Engineer: The target is the type 3 secretion system needle filament protein of Shigella flexneri: MSVTVPNDDWTLSSLSETFDDGTQTLQGELTLALDKLAKNPSNPQLLAEYQSKLSEYTLYRNAQSNTVKVIKDVDAAIIQNFR

The starting design is an 84-residue minibinder: SREERAKIYAIVKEKLDELGAPREVLKIINRILIKHYKKLRSALKAALEEEPDPHSEKAKELRMYILIAEYMIEVSKELLAELQ

Structure prediction before any mutation:
């Protein structure tokens, strides 16, 4: 790993690790909510909880490529403005 | 410096605004930015400790990027708070 300046390889590896951690947590919460709903499928509170967790997971996945773009654009702008 | 922090705030704000993303997506992005730049700061500090000459151009560059990473962490926290 280069430690001199941020680069695309380091940035992608670091972001992949960060997203994997968040994805794993949200998938676990989604799976638990689904398990609870499967045991009592007519319960509207469990349905709402499952839908809430699914929405949260979906928003997190939508953020992944946007974050990569932002970091690359921000790093480029910083280099232009601080050199 | 305060001018450097303000410039970083403007850059980050501009790039986030360009996304046109929903507020909840912007919150997630800022949380990830905080984690990312904390990791970057740690990697840069480790590299600086391994640099044998504390006055080298590499050491100066590392210290500059450490400061920038610290500003990015602060700015991302501020933007996250503004979204709440």
């Amino acid at each position: 790993m280069s430690v001199t300046v941020p680069n695309d390889d380091w940035t992608l590896s670091s972001l992949s690790e960060t997203f994997d951690d968040g994805t794993q947590t949200l998938q676990g919460e989604l799976t638990l909510a689904l398990d609870k709903l499967a045991k009592n499928p007519s319960n509207p509170q469990l349905l709402a909880e499952y839908q809430s967790k699914l929405s949260e997971y979906t928003l997190y996945r939508n953020a992944q490529s946007n974050t990569v773009k932002v970091i690359k654009d921000v790093d480029a702008a910083i280099i232009q403005n601080f050199r | 410096s305060r001018e450097e922090r303000a410039k970083i705030y403007a850059i980050v704000k501009e790039k986030l605004d360009e996304l046109g993303a929903p507020r909840e997506v912007l919150k997630i992005i800022n949380r990830i930015l905080i984690k990312h730049y904390k990791k970057l700061r740690s990697a840069l500090k480790a590299a600086l400790e391994e640099e044998p000459d504390p006055h080298s151009e590499k050491a100066k560059e590392l210290r500059m990027y450490i400061l920038i990473a610290e500003y990015m962490i602060e700015v991302s926290k501020e933007l996250l708070a503004e979204l709440q």

Where do they meet?

Analyst: Binder helices 1 and 2 lie along the target's helical stretch from Leu59 to Phe82, with helix 3 near its end. Helix 2 also reaches the target's N-terminal region around Trp10 and Thr18. All structures and binding changes here come from a prediction model and its rating of the interface, not from experiments.

Engineer: What does V25E do?

Analyst: Binder Val25, in helix 2, rests against target Ala63. The mutant is predicted to bind better and becomes the best design so far. Glutamate keeps that contact, reaches target Leu59 and Asn62, and hydrogen-bonds to Asn66. Its length and polar tip probably suit this partly polar surface.

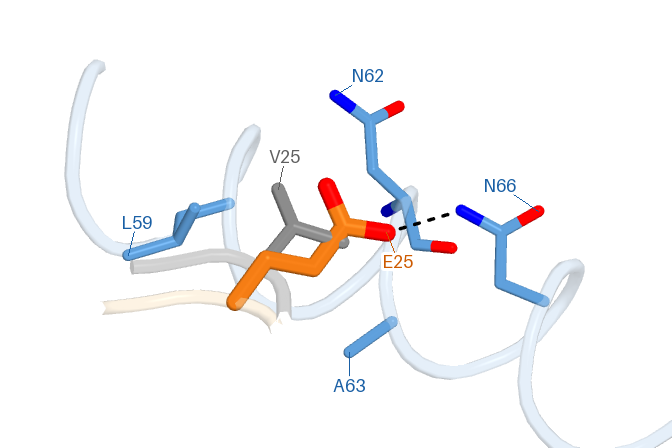
V25E beside target Leu59, Asn62, Ala63 and Asn66, with the old side chain gray, the new one orange and target residues blue. Here and below, any dashes link polar atoms that lie close in one sampled model; only those that persist from model to model count as bonds in the text.

Engineer: And K7A/K39M/K58R/M72Q on top of that?

Analyst: Binder Lys7 touches target Phe82, Lys39 touches target Trp10 and hydrogen-bonds to Thr18, and Met72 covers target Val74 and Ile78. Binder Lys58 has no steady partner. Computed binding goes down. Ala7 loses its contact, Met39 keeps only Trp10, Gln72 keeps only Ile78, and Arg58 grazes the target's N-terminus. Binder Tyr37 also loses its hydrogen bond to target Asp75. Any of these losses could contribute.

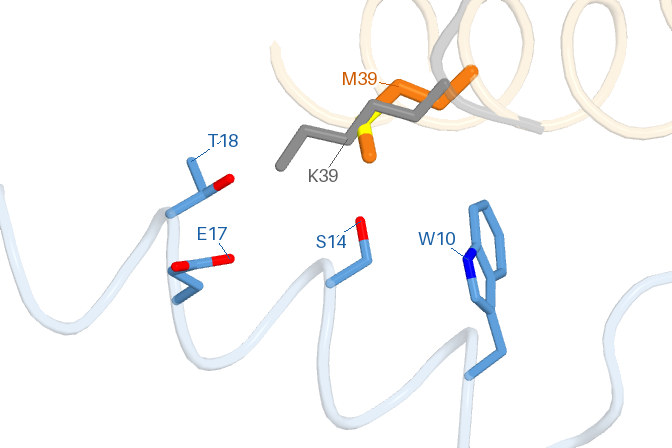
K39M with target Trp10, Ser14, Glu17 and Thr18.

Engineer: What about K35N/K39M/E50A/K58R?

Analyst: Binder Lys35 skims target Thr18, Lys39 holds Trp10 and Thr18, and binder Glu50 and Lys58 have no lasting contacts. This mutant is inferior by the score. Arg58 hydrogen-bonds to the backbone of target Val3, but Asn35, Met39 and Ala50 make little or no contact. Losing the bond to Thr18 may be part of the cost.

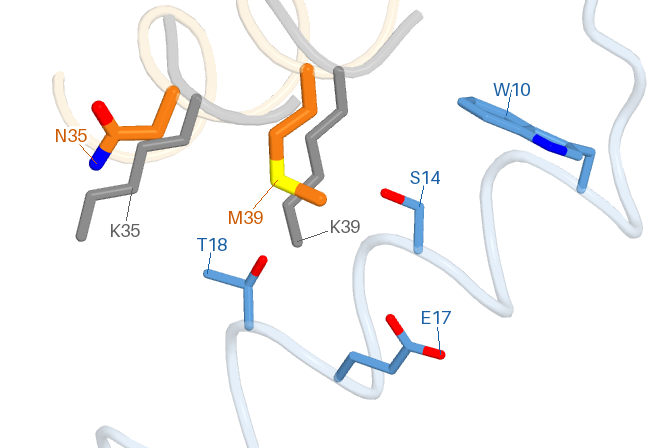
K39M and K35N with target Trp10, Ser14, Glu17 and Thr18.

Engineer: And K39M alone?

Analyst: This isolates the lysine that meets target Trp10 and Thr18. The mutant is predicted to bind slightly worse. Methionine lies against target Trp10 and Ser14 but cannot donate lysine's hydrogen bond, which suggests a modest value for that bond in this design.

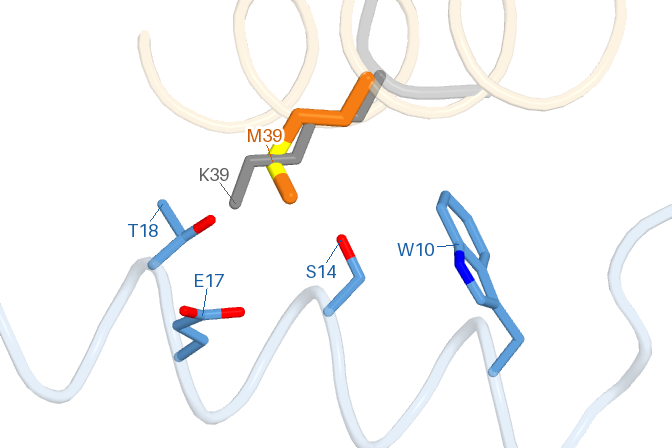
K39M beside target Trp10, Ser14, Glu17 and Thr18.

Engineer: How does V75I fare?

Analyst: Binder Val75, in helix 3, has no consistent target contact. Computed binding is essentially unchanged, and the replacement is not kept. Isoleucine finds no partner either, which is probably why.

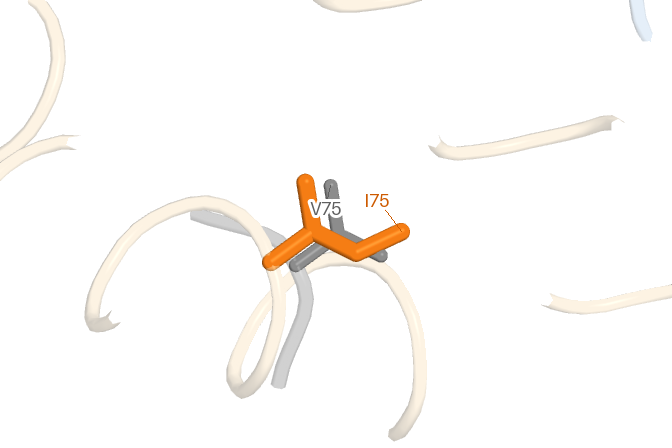
V75I, with no target residue close enough to draw.

Engineer: What happens with L40S/E50A/M72Q?

Analyst: Binder Leu40 touches target Trp10, Glu50 has no partner, and Met72 meets target Val74 and Ile78. The mutant is slightly superior by the score, so all three replacements are carried forward. Ser40 retains Trp10, Gln72 retains Ile78, and binder Ile11 gains target Asn81, although Tyr37 loses its bond to Asp75. These contacts don't clearly explain the gain.

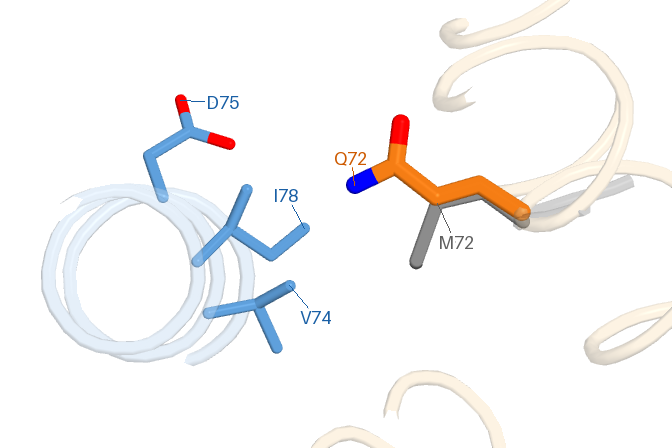
M72Q with target Val74, Asp75 and Ile78.

Engineer: And I32G/E49A/K58R?

Analyst: Binder Ile32, in helix 2, sits against target Phe19 and Thr67. Binder Glu49 has no steady contact, and Lys58 brushes target Ser2 and Thr4. The set is expected to hurt, though with some doubt, and is left out. Gly32 only grazes Thr67, and neither Ala49 nor Arg58 engages the target. Glycine removes packing and tends to loosen helices, but its share of the outcome is unknown.

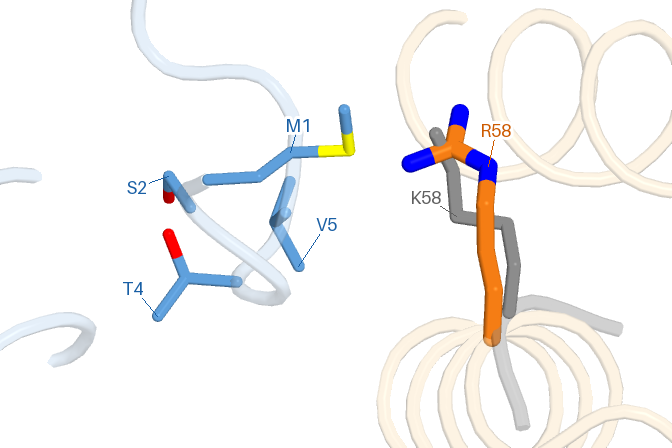
K58R with target Met1, Ser2, Thr4 and Val5.

Engineer: What about E4M/I32G/K39M/K58R?

Analyst: Binder Glu4, in helix 1, touches target Phe82, while Ile32, Lys39 and Lys58 have the contacts just described. Computed binding goes up, making this the best design so far. Met4 lies on Phe82, Met39 meets target Ser14, and Gly32 and Arg58 make only glancing contacts. Binder Lys35 now hydrogen-bonds to target Thr18, and Tyr37 regains Asp75.

Methionine plausibly suits an aromatic ring better than glutamate does, and Lys35 may stand in for Lys39. The other three replacements all appear in less favorable mutants, which makes E4M a tempting explanation, but no mutant isolates it.

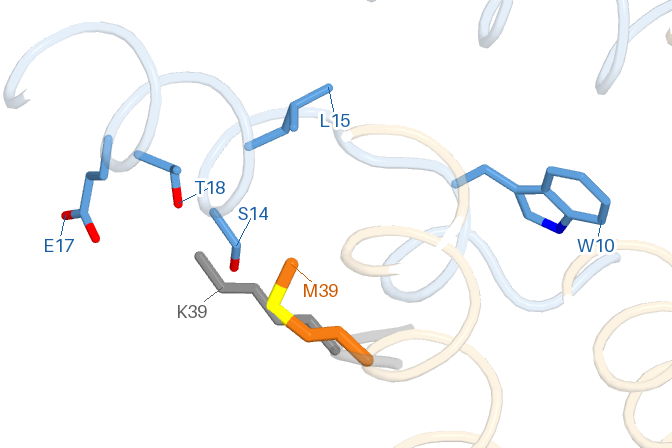
K39M with target Trp10, Ser14, Leu15, Glu17 and Thr18.

Engineer: How does I28L/I29S/H36F/Y37N compare?

Analyst: All are in binder helix 2. Ile28 touches target Leu59 and Ala63; Ile29 touches target Ala63, Asn66 and Thr67; His36 meets target Thr11, Leu12 and Ile71; and Tyr37 bonds to Asp75. The mutant is slightly inferior by the score. Leu28 adds target Tyr60 and Phe36 keeps histidine's partners, but Ser29 has only a hydrogen bond to Thr67, and Asn37 loses contact. The two shortened side chains may give up more than the rest gain.

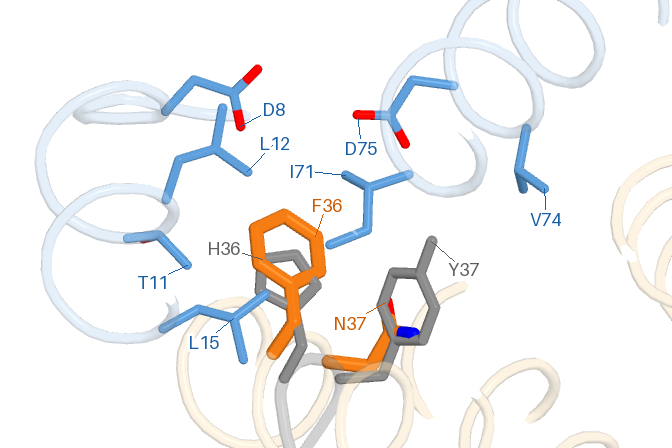
H36F and Y37N with target Asp8, Thr11, Leu12, Leu15, Ile71, Val74 and Asp75.

Engineer: And H36L?

Analyst: Binder His36 bridges target Thr11 and Leu12 on one side and Ile71 on the other. The replacement is predicted to be damaging. Leucine keeps Ile71 but shifts to target Trp10, Ser14 and Leu15, and the hydrogen bonds from binder Lys35 and Tyr37 disappear. A flat ring may seat this region better, since phenylalanine preserves the original contacts.

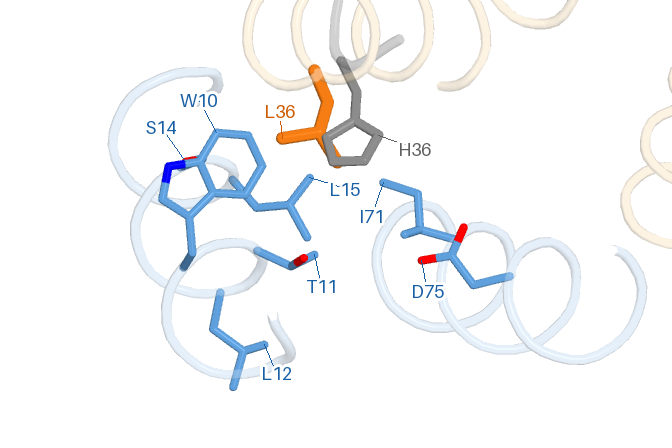
H36L with target Trp10, Thr11, Leu12, Ser14, Leu15, Ile71 and Asp75.

Engineer: What does M64K do?

Analyst: Binder Met64, in helix 3, just reaches target Phe82. The replacement is predicted to be tolerated, with no real gain, and is not kept. Lysine hydrogen-bonds to the Phe82 backbone, perhaps merely replacing a bond to water.

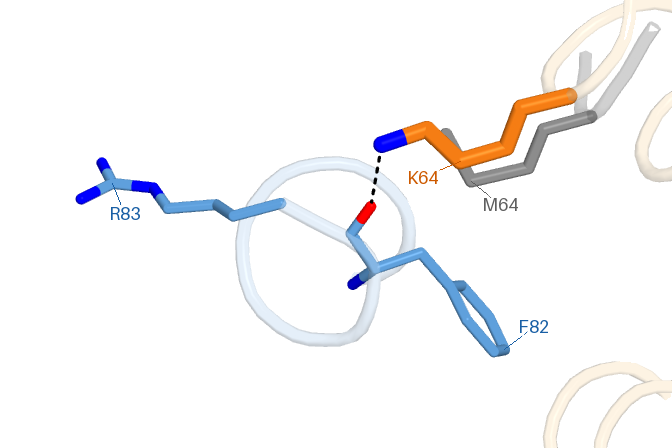
M64K with target Phe82 and Arg83.

Engineer: And K7A/K35Y/S40V?

Analyst: Binder Lys7 leans on target Phe82, Lys35 bonds to target Thr18, and Ser40 now lacks a steady partner. Computed binding stays about level, so the best design so far stands. Tyr35 keeps the bond and adds target Leu15, Val40 meets target Met1 and Thr11, and Ala7 only skims target Asn81 and Phe82. Gains and losses may cancel.

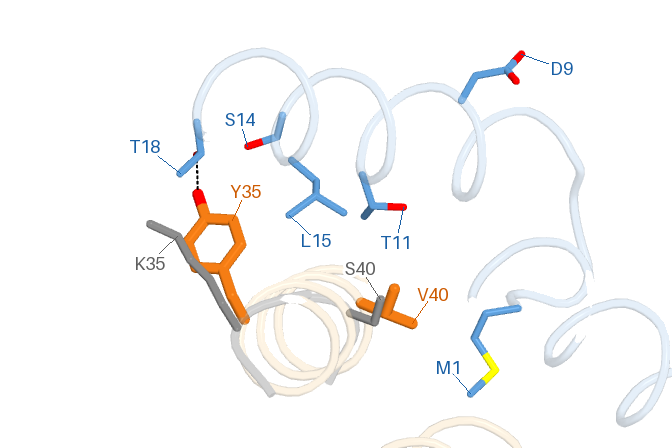
K35Y and S40V with target Met1, Asp9, Thr11, Ser14, Leu15 and Thr18.

Engineer: What about M4L/K15Y/E25Y/I29D?

Analyst: Binder Met4 touches target Phe82, and Lys15 touches target Asp73 and Val74. Binder Glu25 and Ile29 together cover the target face from Leu59 to Thr67. The mutant is predicted to bind far worse. The model cannot place it reliably, so its contacts can't be read. Burying aspartate's charge at position 29, or losing Glu25's bond to Asn66, could be responsible, but the four effects are not separated.

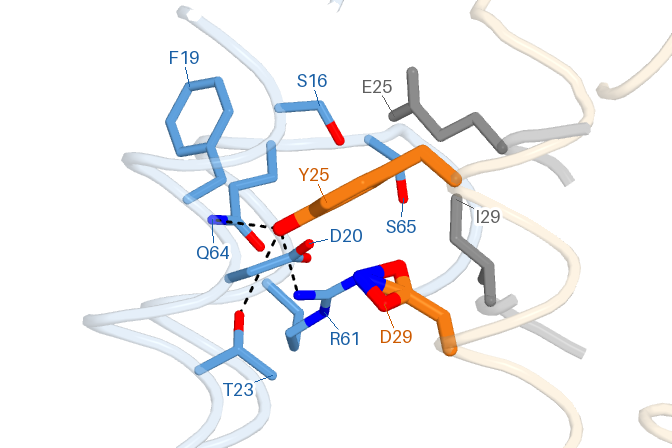
E25Y and I29D, with the old binder laid onto the new pose, beside target Ser16, Phe19, Asp20, Thr23, Arg61, Gln64 and Ser65.

Engineer: And I11Y/K15T/K35N/A43R?

Analyst: Binder Ile11 rests on target Val74 and Ala77, Lys15 on Asp73 and Val74, and Lys35 bonds to Thr18. Binder Ala43 has no steady contact. The mutant is about equal by the score and is not adopted. Tyr11 keeps Ala77, Thr15 meets target Val70 and Val74, and Asn35 loses the bond. Arg43 may compensate by lying against target Trp10 and hydrogen-bonding to Ser14.

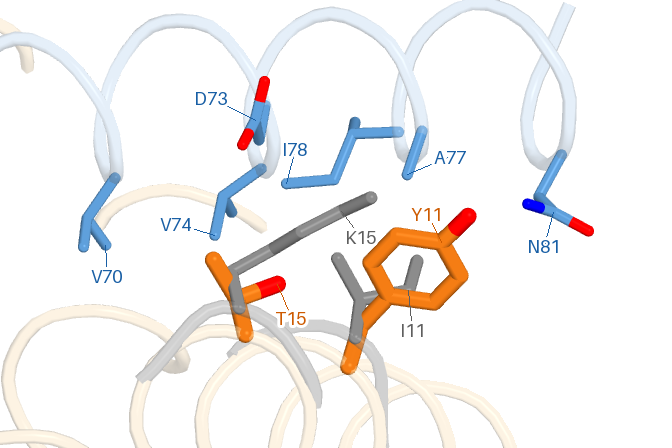
I11Y and K15T with target Val70, Asp73, Val74, Ala77, Ile78 and Asn81.

Engineer: Which design ranks highest overall?

Analyst: The one carrying E4M/V25E/I32G/K39M/L40S/E50A/K58R/M72Q: SREMRAKIYAIVKEKLDELGAPREELKIINRGLIKHYKMSRSALKAALEAEPDPHSERAKELRMYILIAEYQIEVSKELLAELQ

It is predicted to bind far better than the start, with moderate confidence in the modelled interface.

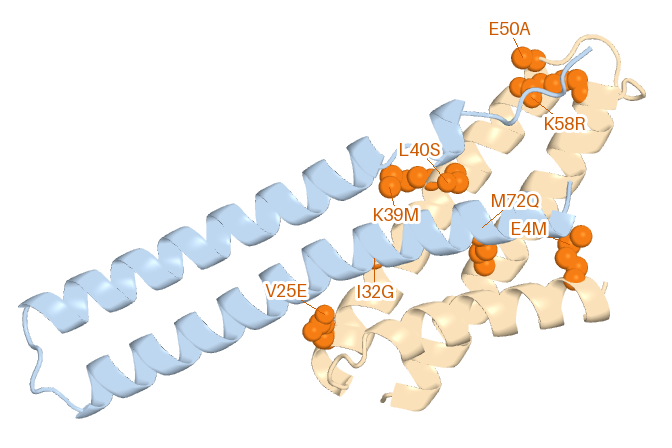
The final complex, with the target pale blue, the binder pale orange and side chains that differ from the start as orange spheres.

Engineer: So what does this target want from a binder?

Analyst: The predictions favor mostly nonpolar cover along its C-terminal helix. Binder Met4, Ile8 and Ile68 surround target Phe82, while binder Ile11, Val12, Leu16 and Leu33 cover the face formed by target Val70, Ile71, Val74 and Ala77. The clearest single gain is binder Glu25, which both packs and bonds to target Asn66. Histidine is favored over leucine at binder position 36. Less directly, the predictions support Ile29 and a side chain at 37 long enough to bond to target Asp75.

Binder positions 35, 40, 64 and 75 look more permissive, and extra contacts with the target's N-terminal tail bring no consistent benefit. Gly32 and Met39 are favored only as part of a combination. The changes to avoid are H36L and, above all, the set that puts tyrosine at 25 and aspartate at 29.